Antibody variants against a phage tail assembly chaperone-like protein

The target was a phage tail assembly chaperone-like domain-containing protein from Gammaproteobacteria, or possibly one domain of it.

Target sequence: MLLDDVNESQITLRFSDFSEVRKAREPLLKEADDLINMAGDNDVNTDLFRHYRQELRDITSTYNNPEDVVWPQKPSLPQASA

The binder was an antibody Fv, numbered sequentially along each chain.

Starting heavy and light sequences: VH: QITLKESGPTLVKPTQTLTLTCTFSGFSLSSYDPNASWIRQPPGKALEWLASILSFDKTPNNPSLKSRLTVTKDTSKNQVVLTMTNMDPVDTATYYCARAIYSGNEPAAFGVWGQGTLVTVSS VL: DIQMTQSPSSLSTSVGDRVTITCRASQGIDDDLAWYQQKPGKAPKLLIYAASSLHSGVASRFSGSGSGTDFTFTISSLQPEDVATYFCQQHYGVQRTFGQGTKLEIK

In silico complex, binder last:
């Protein structure tokens, strides 16, 4: 309940410079690319994942200060029906 | 080929609101994000970034001017619009719209520029 | 904000000479630096981005180098059409900031 509401994005360290933001973004972009590919492979609409990816690409242009960065929430793939 | 063109008044009185329009050609704002910025250059001085419009209507602004600037887009007219309130003679400058190129995964330098429009603020 | 300081403010040299202009950032900006050429009454033209990447259609006599805080722009052999003002610009932070420019003239 309260523990279920806590996630890593709410405990995220504030970055002191954009270099660290860019480093933190790298695995998120790779994961976003993987999600887009998996969605496409499973005939799931990719728009939500492409939106997430684009927000990540723009993260260093969206917030004037690196300490103000708020990461977009990663969308989930729907589970396949049996 | 993408081209940009600024339009708007060339003379504005102090305290008035400036509205400038950047029209895209060879590129559709109904299909693609603008990744556009407004940049000004006072006569004989350095360029100054004012504001951008990115994906999902995100509009970062220069913090020193933030309360004065609004950037919007009109996809039906293929335009990006800058509104700047409370103009002052120190705001006399050539105003450009420009589009960023990407370097890897993010916007970088400005690869496409409009020709610019001189706006003089004088009583 | 990130201040960009260029040197020299002006330069007069001969056709065929090697031209060097420097740009210093007030903090580290990795390699996120661009160079522009601007002729009187014209918009800036992008020459180099990411410190050393030549923009499409730009002549190979233009080059850039550097990282961190110190950057160099070079014209290997000055041509008459290179008379212009040259600006550096950081694209590291959201608030893009530009150098004050270097006016290049031919003797």
């Amino acid at each position: 309940m309260l523990l279920d509401d806590v996630n890593e994005s709410q405990i995220t360290l504030r970055f002191s410079d954009f270099s660290e933001v860019r480093k933190a973004r790298e695995p998120l972009l790779k994961e976003a690319d993987d999600l887009i590919n998996m969605a496409g492979d499973n005939d799931v609409n990719t728009d939500l994942f492409r939106h997430y990816r684009q927000e990540l690409r723009d993260i260093t242009s969206t917030y004037n200060n690196p300490e103000d960065v708020v990461w977009p929430q990663k969308p989930s793939l729907p589970q396949a029906s049996a | 080929q993408i081209t940009l063109k600024e339009s708007g008044p060339t003379l504005v009185k102090p305290t008035q609101t400036l509205t400038l329009t950047c029209t895209f050609s060879g590129f559709s704002l109904s299909s693609y994000d603008p990744n556009a910025s407004w940049i000004r250059q006072p006569p004989g001085k350095a360029l100054e970034w004012l504001a951008s419009i990115l994906s999902f209507d995100k509009t970062p602004n220069n913090p020193s001017l933030k309360s004065r600037l609004t950037v919007t887009k009109d996809t039906s007219k293929n335009q990006v619009v800058l509104t700047m309130t409370n103009m002052d003679p120190v705001d006399t400058a050539t105003y450009y719209c420009a589009r960023a190129i990407y370097s890897g995964n993010e916007p970088a330098a400005f690869g496409v520029w409009g020709q610019g429009t001189l706006v003089t603020v004088s009583s | 904000d990130i201040q960009m300081t260029q040197s020299p403010s002006s330069l007069s040299t001969s056709v065929g000479d090697r031209v060097t202009i420097t740009c210093r950032a007030s903090q580290g900006i990795d390699d996120d630096l661009a160079w522009y050429q601007q002729k009187p009454g014209k918009a800036p033209k992008l020459l180099i981005y990411a410190a050393s990447s030549l923009h499409s259609g730009v002549a190979s006599r233009f080059s850039g180098s550097g990282s961190g805080t110190d950057f160099t722009f070079t014209i290997s052999s000055l041509q008459p059409e290179d008379v212009a003002t040259y600006f550096c610009q950081q694209h590291y932070g959201v608030q893009r900031t530009f150098g004050q420019g270097t006016k290049l003239e031919i003797k």

The site spanned helices and loops. The target's helices presented F18, the basic R22, R25 and R57, and the acidic E55 and D58, while T60 to N64 formed a loop. Residues marked heavy or light belong to the antibody, and all others to the target. All structures and changes in binding were predicted, not measured. Each design was built on and compared with the best so far, called the reference.

The first design swapped P to A at heavy position 107: essentially no change in predicted binding. Proline had only grazed R57, D58 and S61, and alanine grazed S61. Hydrogen bonds from heavy N61 to N64 and from light Y92 to the target backbone disappeared at no evident cost. The starting design remained the reference.

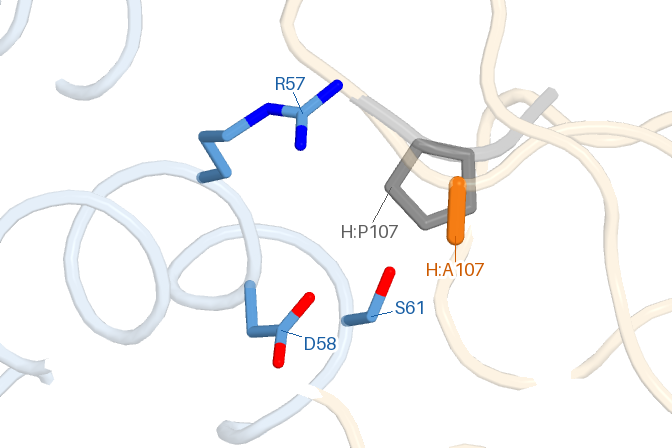
P to A at heavy position 107, with the old side chain gray, the new one orange, and target R57, D58 and S61 blue. Here and below, any dashes link polar atoms that lie close in one sampled model; a bond that most other predictions lack is treated as absent in the text.

For V to A at light position 94, the predicted binding outlook was positive. Valine had rested against F18, S61, Y63 and N64. Alanine kept the S61 contact and made a backbone-to-backbone hydrogen bond with T60, while heavy S55 and heavy P107 settled against Q54 and D58, respectively. The smaller side chain may have let the backbones approach more closely. This design became the reference.

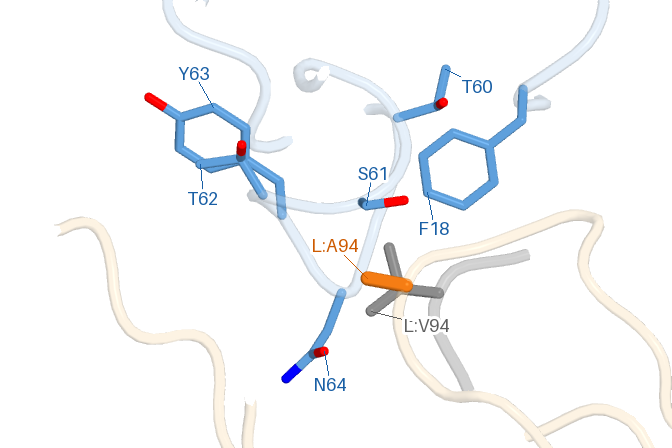
V to A at light position 94, with target F18 and T60 to N64.

It seemed that L to F at heavy position 54 left predicted affinity higher. Leucine had lain against S61 and T62, and phenylalanine reached D58 as well. Heavy P107 also gained contact with S61. The flat ring plausibly fitted well where the target's helix gave way to loop, and the swap was carried forward.

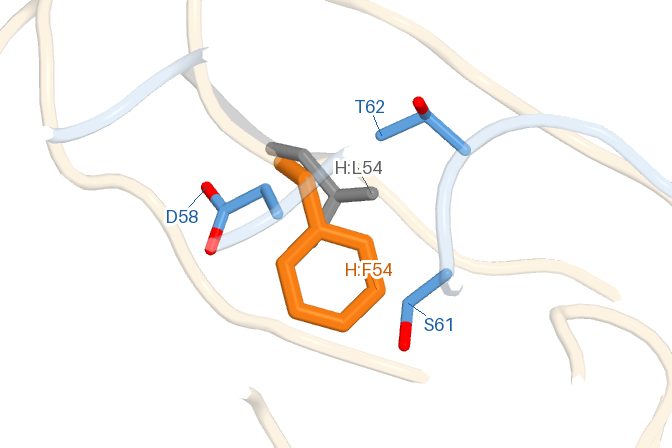
L to F at heavy position 54, with target D58, S61 and T62.

With F to N at heavy position 56, the modelled complex seemed about as tightly bound. Asparagine preserved phenylalanine's contact with E55 and added packing and a hydrogen bond with T62, while light Q95 engaged N64. New hydrogen bonds often only repay the cost of taking polar groups out of water, which may have happened here. The reference stood.

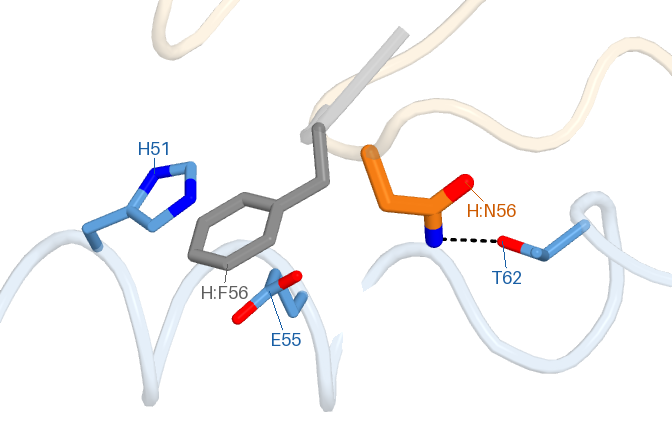
F to N at heavy position 56, with target H51, E55 and T62.

On pairing Y to T at heavy position 32 with F to E at heavy position 54, predicted binding went down sharply. Threonine lost tyrosine's contacts with H51 and Q54. Glutamate still touched S61 but placed a negative charge beside D58, which lost its hydrogen bond to the heavy S55 backbone, though it gained one from heavy N35. Charge repulsion was a likely cause, but this design could not separate the swaps. Neither was kept.

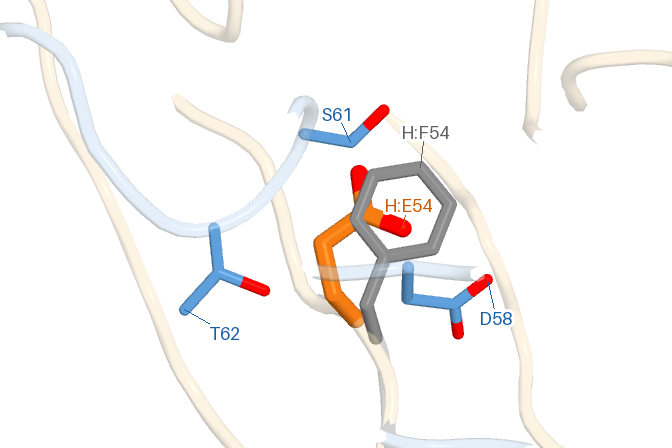
F to E at heavy position 54, with target D58, S61 and T62.

Modelling suggested that Y to V at heavy position 32 did not appreciably affect recognition of the target. Like threonine, valine gave up the contacts with H51 and Q54. They therefore looked dispensable, which pointed toward glutamate as the trouble in the previous design, without proving it. The reference kept its tyrosine.

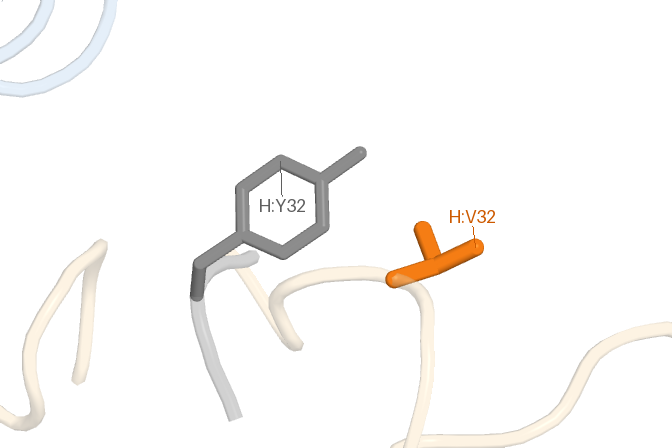
Y to V at heavy position 32, with the old binder laid onto the new pose and no target residue near enough to draw.

Next came F to Y at heavy position 54: a worse predicted binder. Both rings lay against D58, S61 and T62, so the contacts did not explain the drop. The added hydroxyl may have been partly buried without a good partner. Phenylalanine stayed.

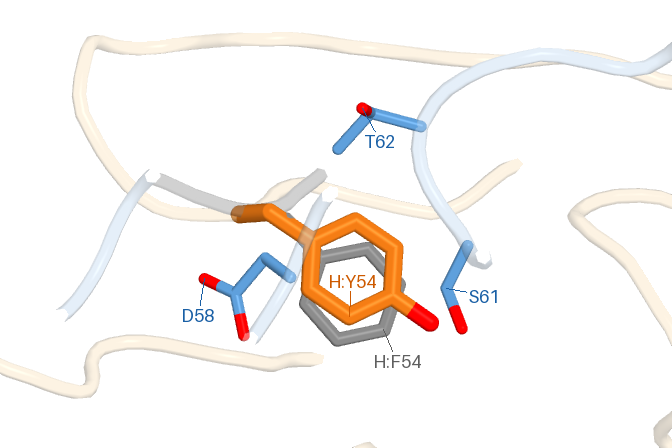
F to Y at heavy position 54, with target D58, S61 and T62.

For F to S at heavy position 56 together with D to K at light position 32, the computed outlook for binding was positive. Phenylalanine had leaned on E55, whereas serine only brushed E55 and T62. Lysine traded aspartate's salt bridge with R22 for packing against that arginine, bringing like charges together. Elsewhere, heavy D33 hydrogen-bonded to H51 as heavy Y32 left it, and heavy S55 met E55. These adjustments may have outweighed the unfavorable charge, but the contacts gave no clear explanation, and neither swap could be credited alone. Both entered the reference.

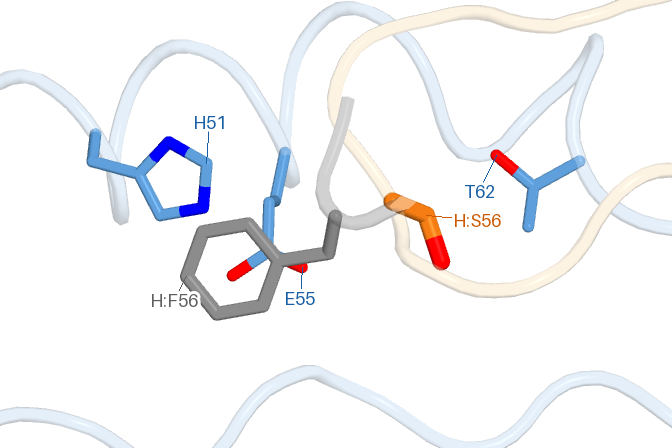
F to S at heavy position 56, with target H51, E55 and T62.

It appeared that G to P at light position 93 left predicted affinity about where it was. Glycine had skimmed F18, T60 and S61, while proline sat against F18. Light Y92 gained packing with R22 but lost a hydrogen bond to S19, so gains and losses may have cancelled. The swap was not retained.

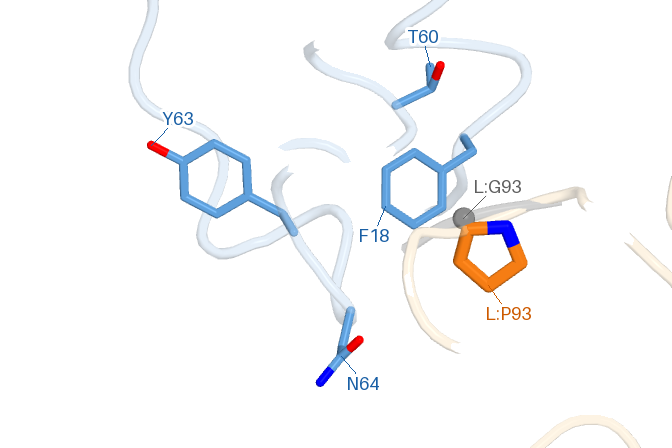
G to P at light position 93, with target F18, T60, Y63 and N64.

With S to E at heavy position 103, the computed complex seemed just as tightly bound. Neither residue made lasting contact with the target, so the new charge apparently found no partner despite the site's arginines. The reference was unchanged.

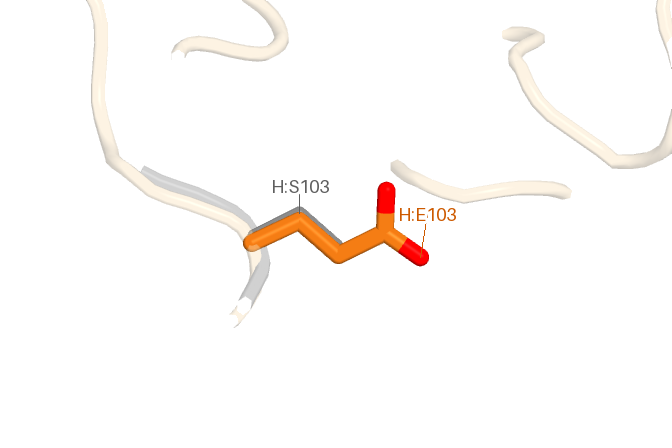
S to E at heavy position 103, with no target residue near enough to draw.

When S to D at heavy position 56 accompanied N to P at heavy position 105, predicted binding fell steeply. Serine's faint contacts vanished, as did asparagine's packing with L29 and backbone hydrogen bond to R57. The antibody shifted on the target, also losing contacts with H51, Q54 and Y63. Proline restricts the backbone and lacks an amide hydrogen, so it may have distorted the loop, while aspartate may have been unwelcome near E55. Either could have been responsible, and both were dropped.

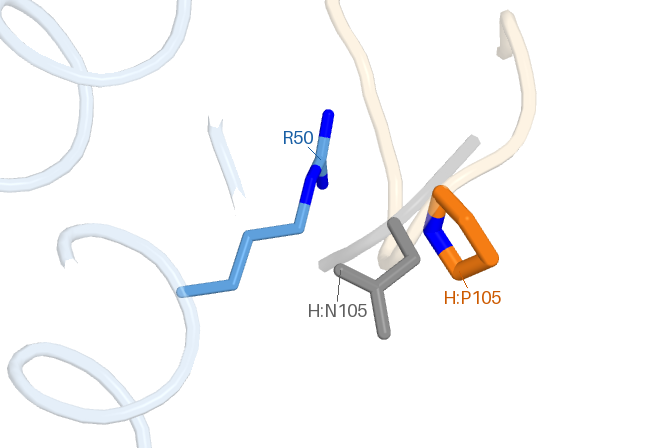
N to P at heavy position 105, with the old binder laid onto the new pose and target R50 shown.

The model suggested that N to Q at heavy position 61 plus G to W at heavy position 104 made little difference to recognition. Glutamine preserved the hydrogen bond to N64, which came from the backbone. Tryptophan lost glycine's backbone bond to R57 and, for all its size, scarcely reached that residue. Neither swap was adopted.

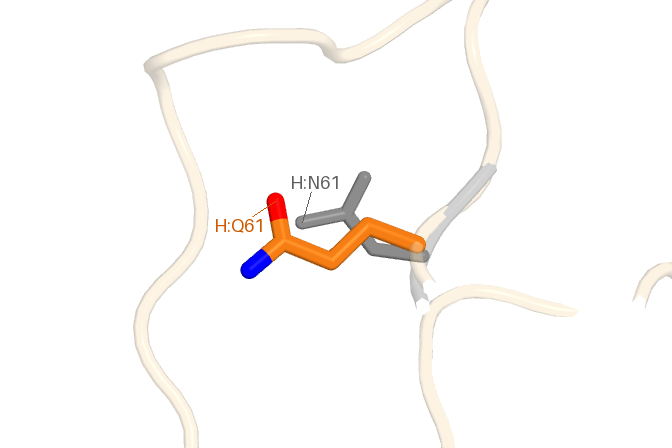
N to Q at heavy position 61, with no target residue near enough to draw.

Another design combined F to L at heavy position 54 with S to K at heavy position 56: a weaker binder by prediction. Leucine touched S61 and T62 but gave up D58. Lysine formed a salt bridge with E55, which serine had only brushed, yet contacts with H51, Q54 and Y63 were lost elsewhere. The result agreed with phenylalanine's earlier advantage over leucine, although lysine's own effect was unresolved. The reference held.

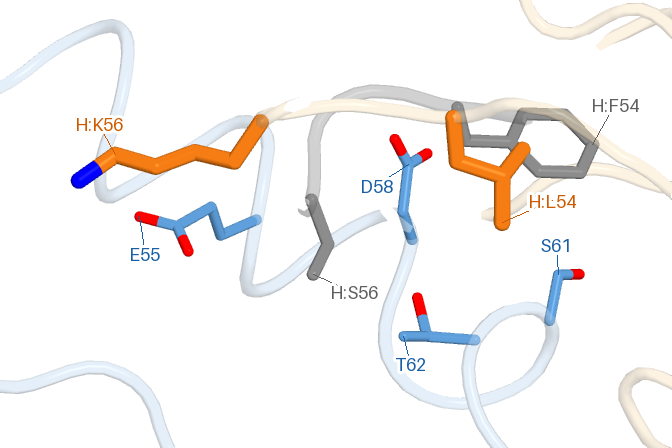
F to L at heavy position 54 and S to K at heavy position 56, with target E55, D58, S61 and T62.

For S to F at heavy position 55 with N to D at heavy position 105, the predicted binding outlook was neutral. Phenylalanine exchanged serine's hydrogen bonds to Q54 and D58 for packing against H51 and Q54. Aspartate retained asparagine's contacts and added salt bridges with R53 and R57. A loss at one position may have masked a gain at the other, but neither swap was tested alone, and neither was kept.

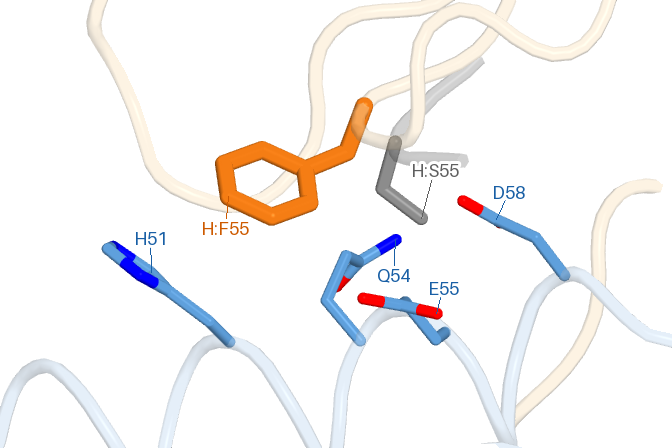
S to F at heavy position 55, with target H51, Q54, E55 and D58.

It seemed that F to V at heavy position 54 left expected affinity roughly where it was. Valine touched S61 and T62 but not D58, much as leucine had, while heavy S56 and light A94 gained packing with E55 and T62, respectively. An aromatic ring was thus apparently not essential, though the contacts did not clearly show why valine matched it when leucine had not. The reference kept phenylalanine.

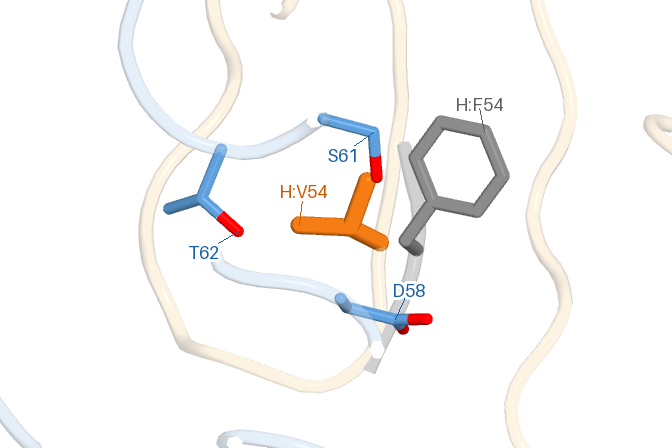
F to V at heavy position 54, with target D58, S61 and T62.

The best design overall carried L to F at heavy position 54, F to S at heavy position 56, D to K at light position 32 and V to A at light position 94. It was predicted to bind far better than the start, and its interface was modelled with confidence.

Final sequences: VH: QITLKESGPTLVKPTQTLTLTCTFSGFSLSSYDPNASWIRQPPGKALEWLASIFSSDKTPNNPSLKSRLTVTKDTSKNQVVLTMTNMDPVDTATYYCARAIYSGNEPAAFGVWGQGTLVTVSS VL: DIQMTQSPSSLSTSVGDRVTITCRASQGIDDKLAWYQQKPGKAPKLLIYAASSLHSGVASRFSGSGSGTDFTFTISSLQPEDVATYFCQQHYGAQRTFGQGTKLEIK

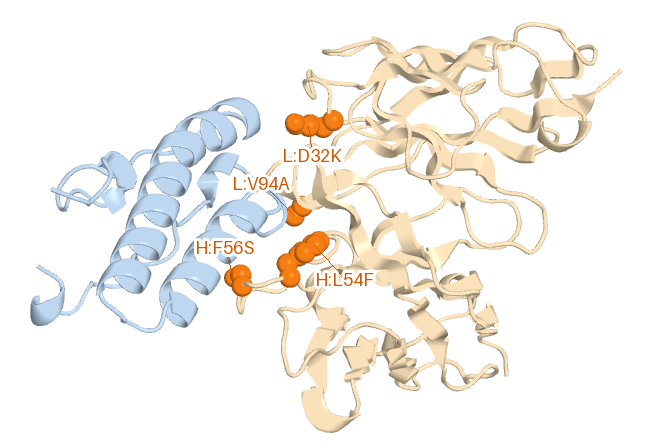
The whole final complex, with the target pale blue, the binder pale orange and side chains that differ from the start as orange spheres.

The predictions favored a binder that held both the helices and the adjoining loop. Heavy S55 and heavy Y102 hydrogen-bonded to Q54 and D58, the heavy N105 backbone held R57, acidic heavy E106 paired with R22 and R25, and aromatic light Y92 engaged F18 and S19. Those roles rested on modelled contacts, since none of these residues was swapped alone.

The clearest preferences were for a small side chain, alanine, at light position 94 and a nonpolar one of suitable shape at heavy position 54, where phenylalanine or valine served and leucine or tyrosine did less well. Heavy S56 and light K32 were favored as a pair, while heavy positions 32, 103 and 107 and light position 93 each tolerated a swap. The predictions argued against acidic residues at heavy positions 54 and 56, near D58 and E55, and against proline at heavy position 105, although each of those warnings came from paired swaps.